The starting design was a helical minibinder of 77 residues. Its second and third helices lay against strands and a neighbouring helix of the target, a DUF3313 domain-containing protein from Labrys.

Target sequence: MTSGHVGRRGFLAIGAGLLLTGCATSYADNPAIPVIRRVQVSGSGNLWLQRMPPYLQRNLVRQLGSRYQPGAKGGATLSVALTDISFPVDSDGGLISIDSVDTLDGRVTLLSSSGGVIKSFPLFATTSSVDAAPEVPDPTPRRYDWLASSYAHWLLSKLV

Starting binder: SKELVRQMEGLLKKFGIPSIQAKVLISKVGKSKDKEYMKNALEQFRDVLLRFMARKGNSKADQQYARDRVNAMIAQV

The two are predicted to dock like this:
Amino acid sequence: MTSGHVGRRGFLAIGAGLLLTGCATSYADNPAIPVIRRVQVSGSGNLWLQRMPPYLQRNLVRQLGSRYQPGAKGGATLSVALTDISFPVDSDGGLISIDSVDTLDGRVTLLSSSGGVIKSFPLFATTSSVDAAPEVPDPTPRRYDWLASSYAHWLLSKLV
Amino acid sequence: SKELVRQMEGLLKKFGIPSIQAKVLISKVGKSKDKEYMKNALEQFRDVLLRFMARKGNSKADQQYARDRVNAMIAQV
């Protein structure tokens, strides 16, 4: 554990890279985010939209950290209605393009404990298809999870 | 938003960045009338642009220049 932080200048360079991509812009435990008692994610229409909600819900809960307090009186509801998703695939068993892009779009609504709308906005996120799952043509759990993680990250950035 | 699109495309051309992800984000800025959606797309564009520049080995000074340019665009929205 402590030896994992040996080479602090090297770790700071690597940690700065991680901080720039996650930790530096991490919103977990940020007190500017209201206490969230409930996370709701919905998606309908195509199969990809139906499958995404559990991935996004898990990523939101994880990234909220201590700001997620299920059932907390006075807590807000974070609601996401997913509206569009794209996972480029080659239907004839060919390779996914090296620059293929996974996309997810939706509308985010933050509701007070009384049901009033505190905030509502559209949100779009992307990931590289190759970085997420280069060896498979169809969406894998990793592609869903990577896209959901990116969406959650940008979502939380809008709550501060 | 036509001006923002031109600036974003200019950065890709200046640094020779062949990213389809970046082009998708430019398209989202160009097609949107929603300021928050545009800011979100610009923030993601900044992240993608800097990742490609680092991967290509562009200098830290060039990366800071690109970051500052996108931050200025975000401020204009």

On binder helix 2, Gln21 hydrogen-bonded to target Thr126, while Leu25 and Lys28 rested on target Phe124. On helix 3, Tyr37 hydrogen-bonded to target Asp105, Gln44 bonded to a strand's backbone, and Glu43, Gln44 and Asp47 gathered around target Trp154. Nothing was measured: all structures and binding effects were computed predictions.

Each candidate was compared with its parent, the best design up to that point. Below, residues numbered above 77 belong to the target and the rest to the binder, unless stated otherwise.

## Candidate 1

I20K, in helix 2, was predicted to strengthen binding and was kept. Lysine preserved isoleucine's packing against target Asp99 and Val101 and added a backbone hydrogen bond with Asp99, a plausible source of the gain.

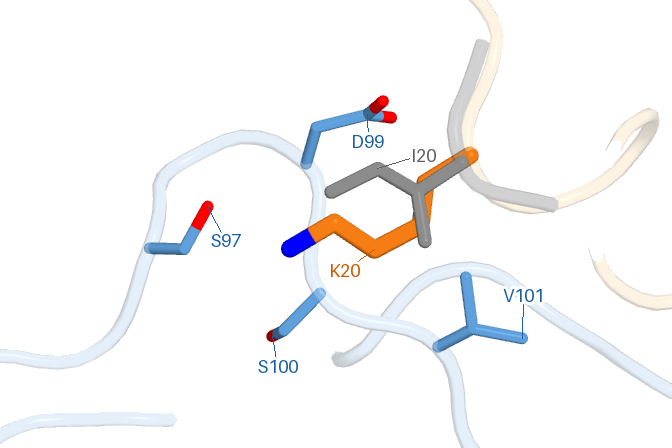
I20K near target Asp99 and Val101, with the old side chain gray, the new one orange and target residues blue. Dashes in these pictures mark polar contacts in a single prediction; the text follows the consensus of the predictions, so the two can differ.

## Candidate 2

With N40Y and Q44I in helix 3, predicted binding was far weaker. Asn40 had touched target Leu123, and Gln44 had hydrogen-bonded to the Phe124 backbone, which isoleucine's side chain cannot do. The binder could not be placed reliably, leaving its new contacts unknown.

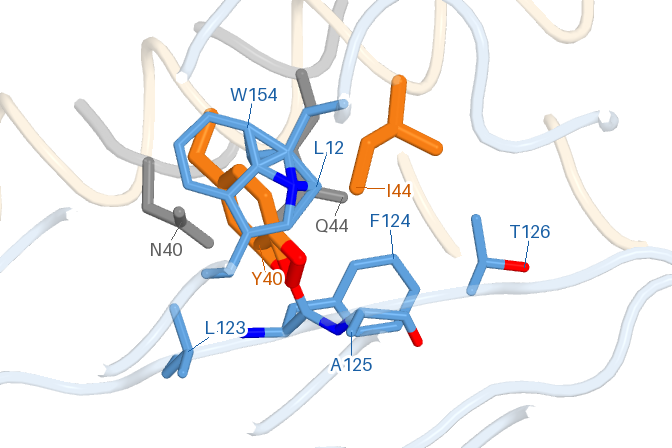
N40Y and Q44I near target Leu123, Phe124 and Trp154.

## Candidate 3

Y37N and D47I, both in helix 3, were expected to hurt. Asn37 still reached target Pro122 but lacked tyrosine's hydrogen bond to Asp105 and its contact with Phe124. Ile47 stayed against Trp154. Losing the ring may have mattered, although the binder also moved and neither change was tested alone.

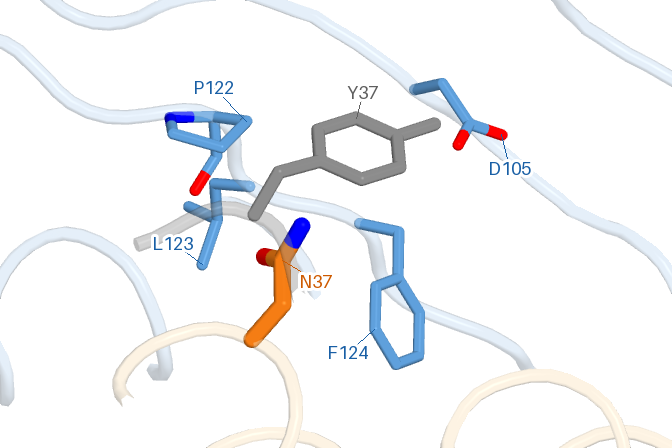
Y37N beside target Asp105, Pro122 and Phe124.

## Candidate 4

The helix 3 pair E43V and Q44F was predicted to destabilize the complex greatly. Glu43 had only grazed target Trp154, so the loss of Gln44's backbone-binding amide seemed the likelier cause. No dependable arrangement emerged to check this.

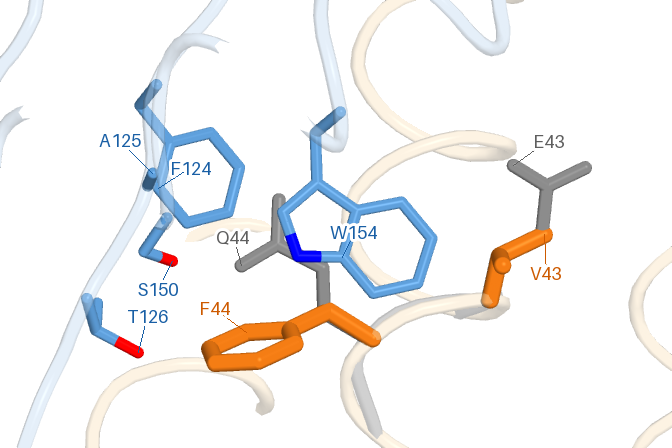
E43V and Q44F overlaid on the parent's pose, near target Phe124, Thr126 and Trp154.

## Candidate 5

A41D with D47N, again in helix 3, gave much weaker predicted binding. Ala41 had sat against target Phe124, and Asp47 against Trp154. Pressing a charge against a phenyl ring could be costly, but the new placement was too uncertain to confirm that.

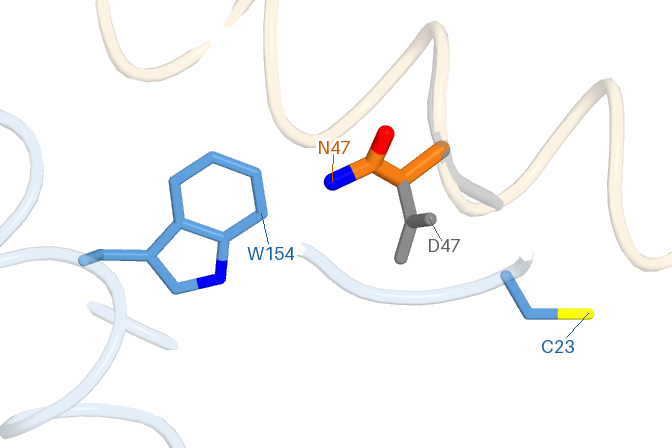
D47N overlaid on the parent's pose, beside the target's Cys23 and Trp154.

## Candidate 6

D34N in a loop and E43D in helix 3 were expected to help, and both entered the parent. The shorter Asp43 settled against target Trp154 and formed a salt bridge with Lys158, which binder Glu36 relinquished. Asn34 eased away from Pro122, while Gln44 gained a hydrogen bond to the Thr126 backbone. A better seating of helix 3 may explain the result.

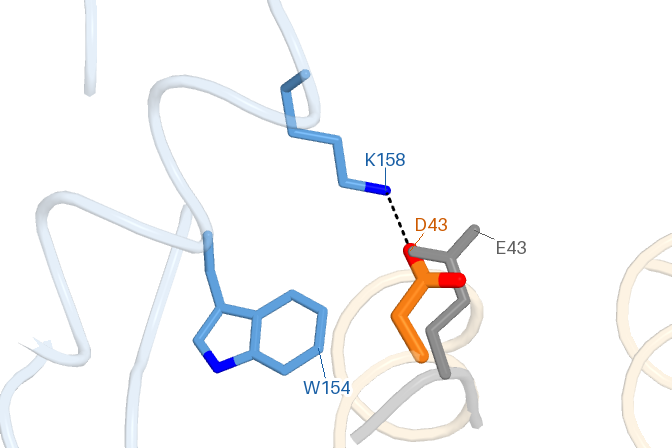
E43D with target Trp154 and Lys158.

## Candidate 7

K39I in helix 3 and D68N in helix 4 were predicted to stabilize the complex and were carried forward. The contacts did not show why: position 39 only brushed target Lys158 before and after, and position 68 made no lasting contact.

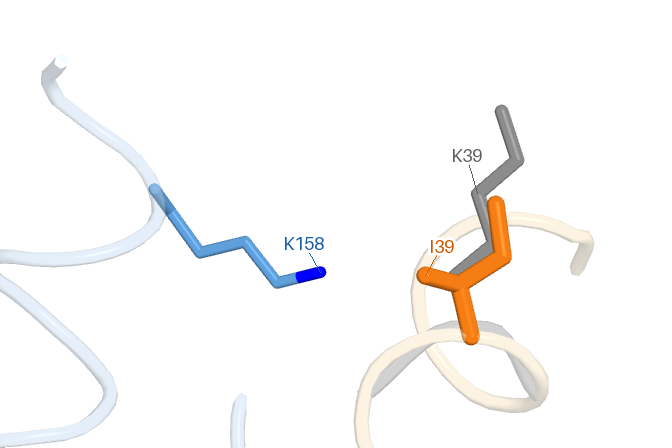
K39I near target Lys158.

## Candidate 8

L25I in helix 2 and E36L in helix 3 left predicted binding essentially unchanged, so the parent stood. Ile25 kept leucine's contact with target Phe124, and Leu36 met Phe121, whereas glutamate had skimmed Lys158. Binder Lys28 gained a salt bridge to Asp105, perhaps offset by hydrogen bonds lost from Asn40 and Gln44.

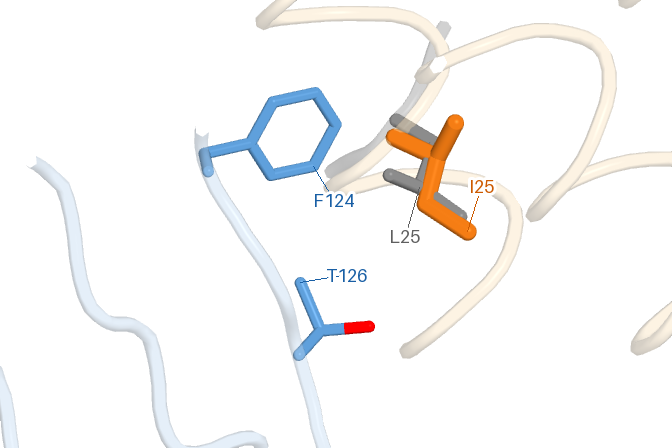
L25I beside target Phe124 and Thr126.

## Candidate 9

E36Y and N40M, in helix 3, weakened predicted binding. Tyr36 reached target Phe121 and Pro122, and Met40 retained asparagine's packing but lost its hydrogen bond to the Phe124 backbone. The added nonpolar surface apparently did not compensate for the altered fit.

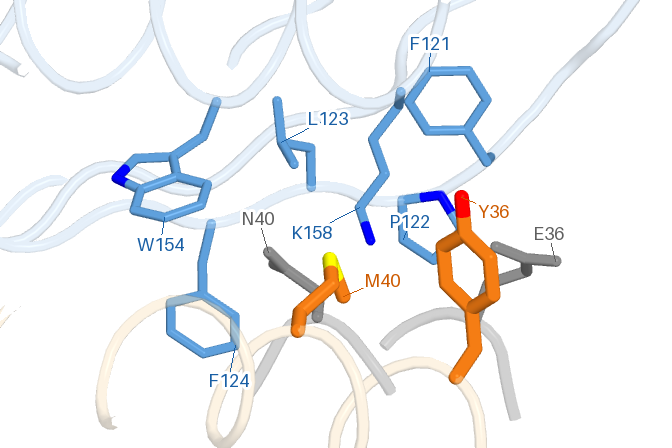
E36Y and N40M near target Phe121, Pro122, Leu123 and Phe124.

## Candidate 10

Q44L alone was expected to hurt badly. Glutamine had hydrogen-bonded to the backbone of target Phe124 and Thr126 and to the Thr126 side chain. Leucine offered only packing, against Phe124, Ala125 and Trp154, and the binder shifted. This suggested that the strand's exposed polar groups needed a hydrogen-bonding partner.

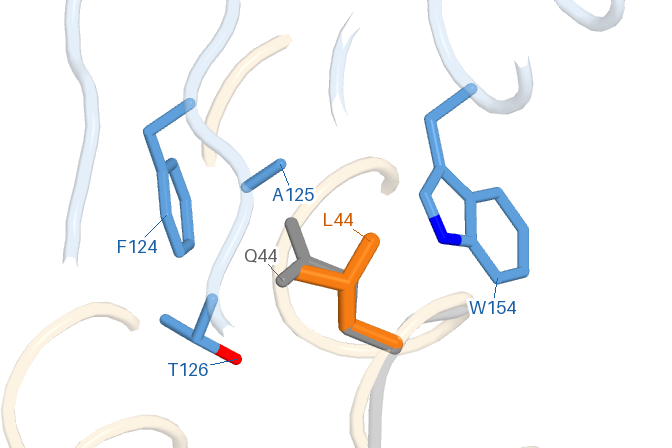
Q44L near target Phe124, Thr126 and Trp154, with the parent overlaid on the new pose.

## Candidate 11

Q21L in helix 2 and D43Q in helix 3 were predicted to destabilize the complex severely. Both positions kept their packing partners, but Leu21 lost the hydrogen bonds to target Thr126, and Gln43 lost the salt bridge to Lys158. Polar interactions again appeared important, though their shares could not be separated.

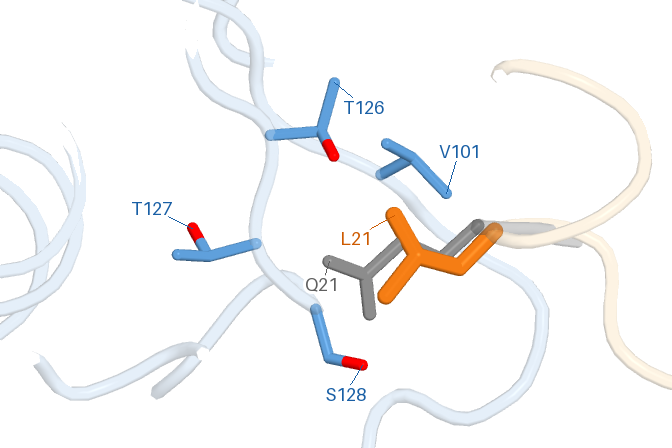
Q21L among target Val101, Thr126 and Thr127.

## Candidate 12

After A41V in helix 3, predicted binding was weaker. Valine still touched target Phe124, but the binder moved, losing a Gln21 hydrogen bond to Thr126 and some packing by Lys20 and Asn40. The branched side chain was probably too bulky for alanine's place.

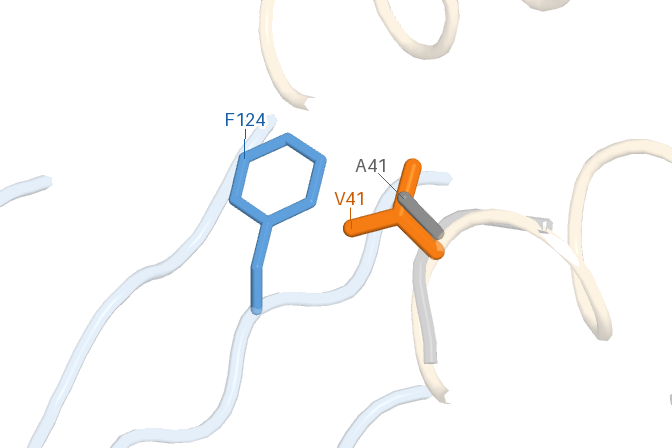
A41V against target Phe124, with the parent overlaid on the new pose.

## Candidate 13

L25I, now paired with F52N in helix 3, strengthened predicted binding, and both were adopted. Ile25 stayed on target Phe124, Lys28 again gained its bridge to Asp105, and Asn40 lost its backbone hydrogen bond. Neither residue at position 52 steadily touched the target. Similar rearrangements had brought no benefit in candidate 8, so contacts alone did not explain the gain.

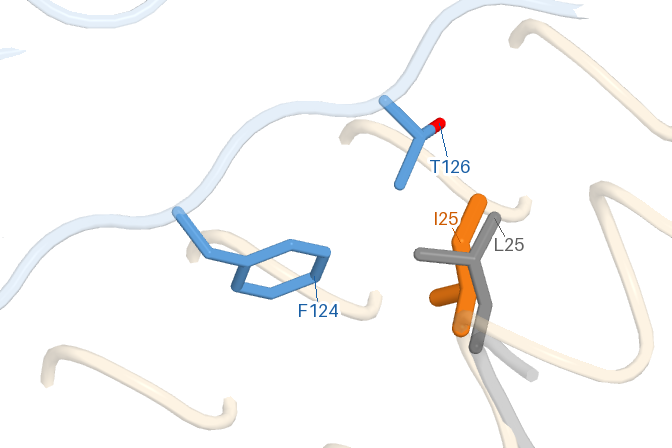
L25I with target Phe124 and Thr126.

## Candidate 14

Q21F and V24M, in helix 2, were expected to hurt substantially. Phe21 gave up glutamine's hydrogen bonds to target Thr126 and lay against Asp99 and Ser100, while position 24 moved from Val101 to Thr103. Added bulk and lost bonds could both have driven the binder's displacement.

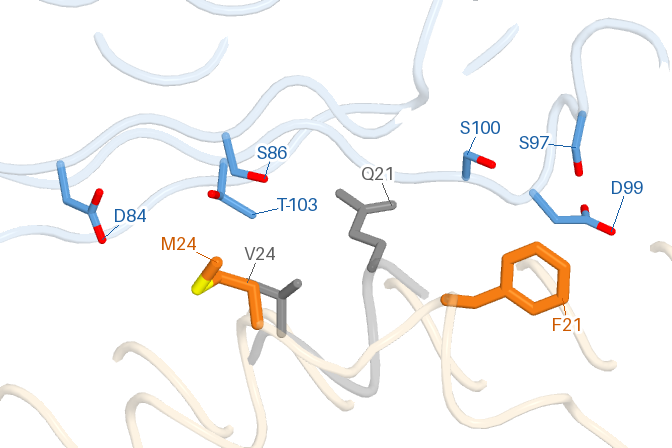
Q21F and V24M near target Asp99, Ser100 and Thr103, with the parent overlaid on the new pose.

## Candidate 15

N40G and D43E, in helix 3, were predicted to be roughly neutral and were not kept. Glycine lost asparagine's contact with target Leu123, while Glu43 exchanged packing on Trp154 for a salt bridge to Lys158. The effects may have cancelled, or each may have been small.

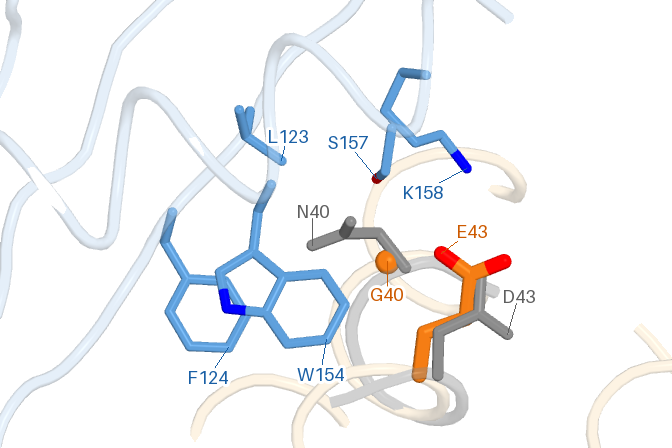
N40G and D43E near target Leu123, Trp154 and Lys158.

## Candidate 16

K20Y with K28V, in helix 2, made predicted binding far weaker. Tyr20 still touched target Asp99 but no longer bonded to its backbone, and Val28 kept Phe124 but lost the bridge to Asp105. Lysines probably suited this acidic stretch better than uncharged side chains.

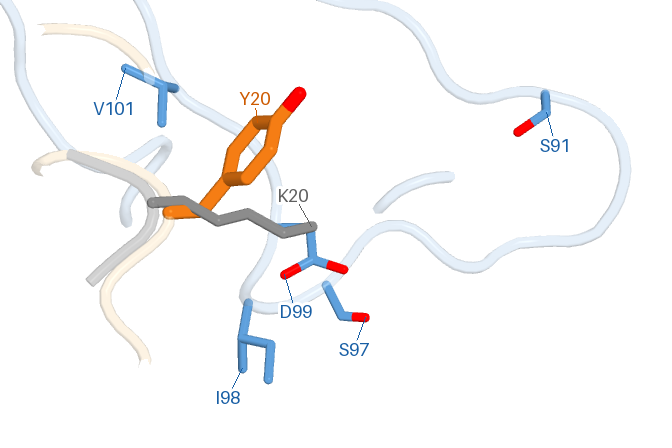
K20Y near target Asp99 and Val101.

## Candidate 17

I25P in helix 2 and D43V in helix 3 were predicted to destabilize the complex sharply. They still met target Phe124 and Trp154, respectively, but the binder shifted and Gln21 lost its hydrogen bonds to Thr126. Proline may have distorted the helix, and valine removed a negative charge near Lys158.

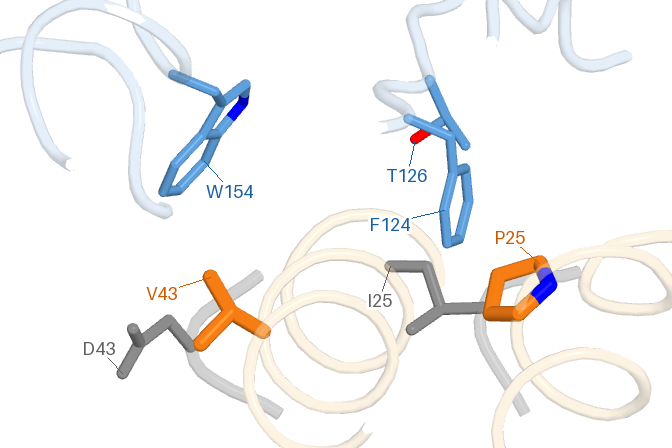
I25P and D43V near target Phe124, Thr126 and Trp154.

## The resulting design

Candidate 13 was the best overall, carrying I20K, L25I, D34N, K39I, E43D, F52N and D68N. Its interface was modelled with confidence, and its predicted binding was far stronger than the starting design's.

Final binder: SKELVRQMEGLLKKFGIPSKQAKVIISKVGKSKNKEYMINALDQFRDVLLRNMARKGNSKADQQYARNRVNAMIAQV

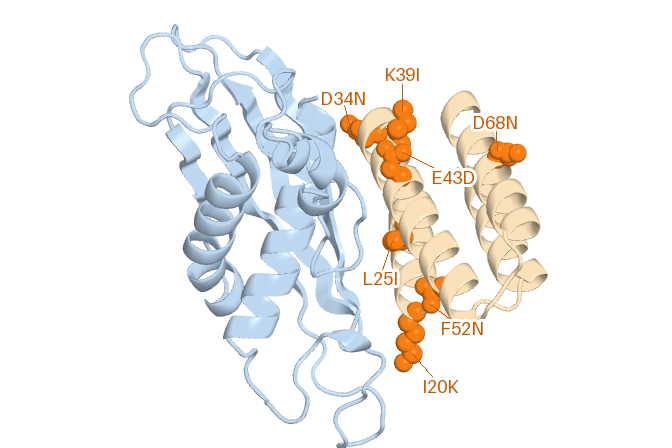
The final complex, with the target pale blue, the binder pale orange and side chains that differ from the start as orange spheres.

The predictions favored a binder that met the target's strands with hydrogen bonds, most clearly through Gln44 and, on the evidence of paired changes, through Gln21 and Tyr37. They preferred lysines at binder positions 20 and 28, facing target Asp99 and Asp105, and an acidic residue at 43, near Trp154 and Lys158. Target Phe124 was well served by leucine or isoleucine at 25 and a small alanine at 41. The changes to avoid were hydrophobic replacements for the glutamines, bulk or charge at 41, removal of both lysines, and proline within helix 2.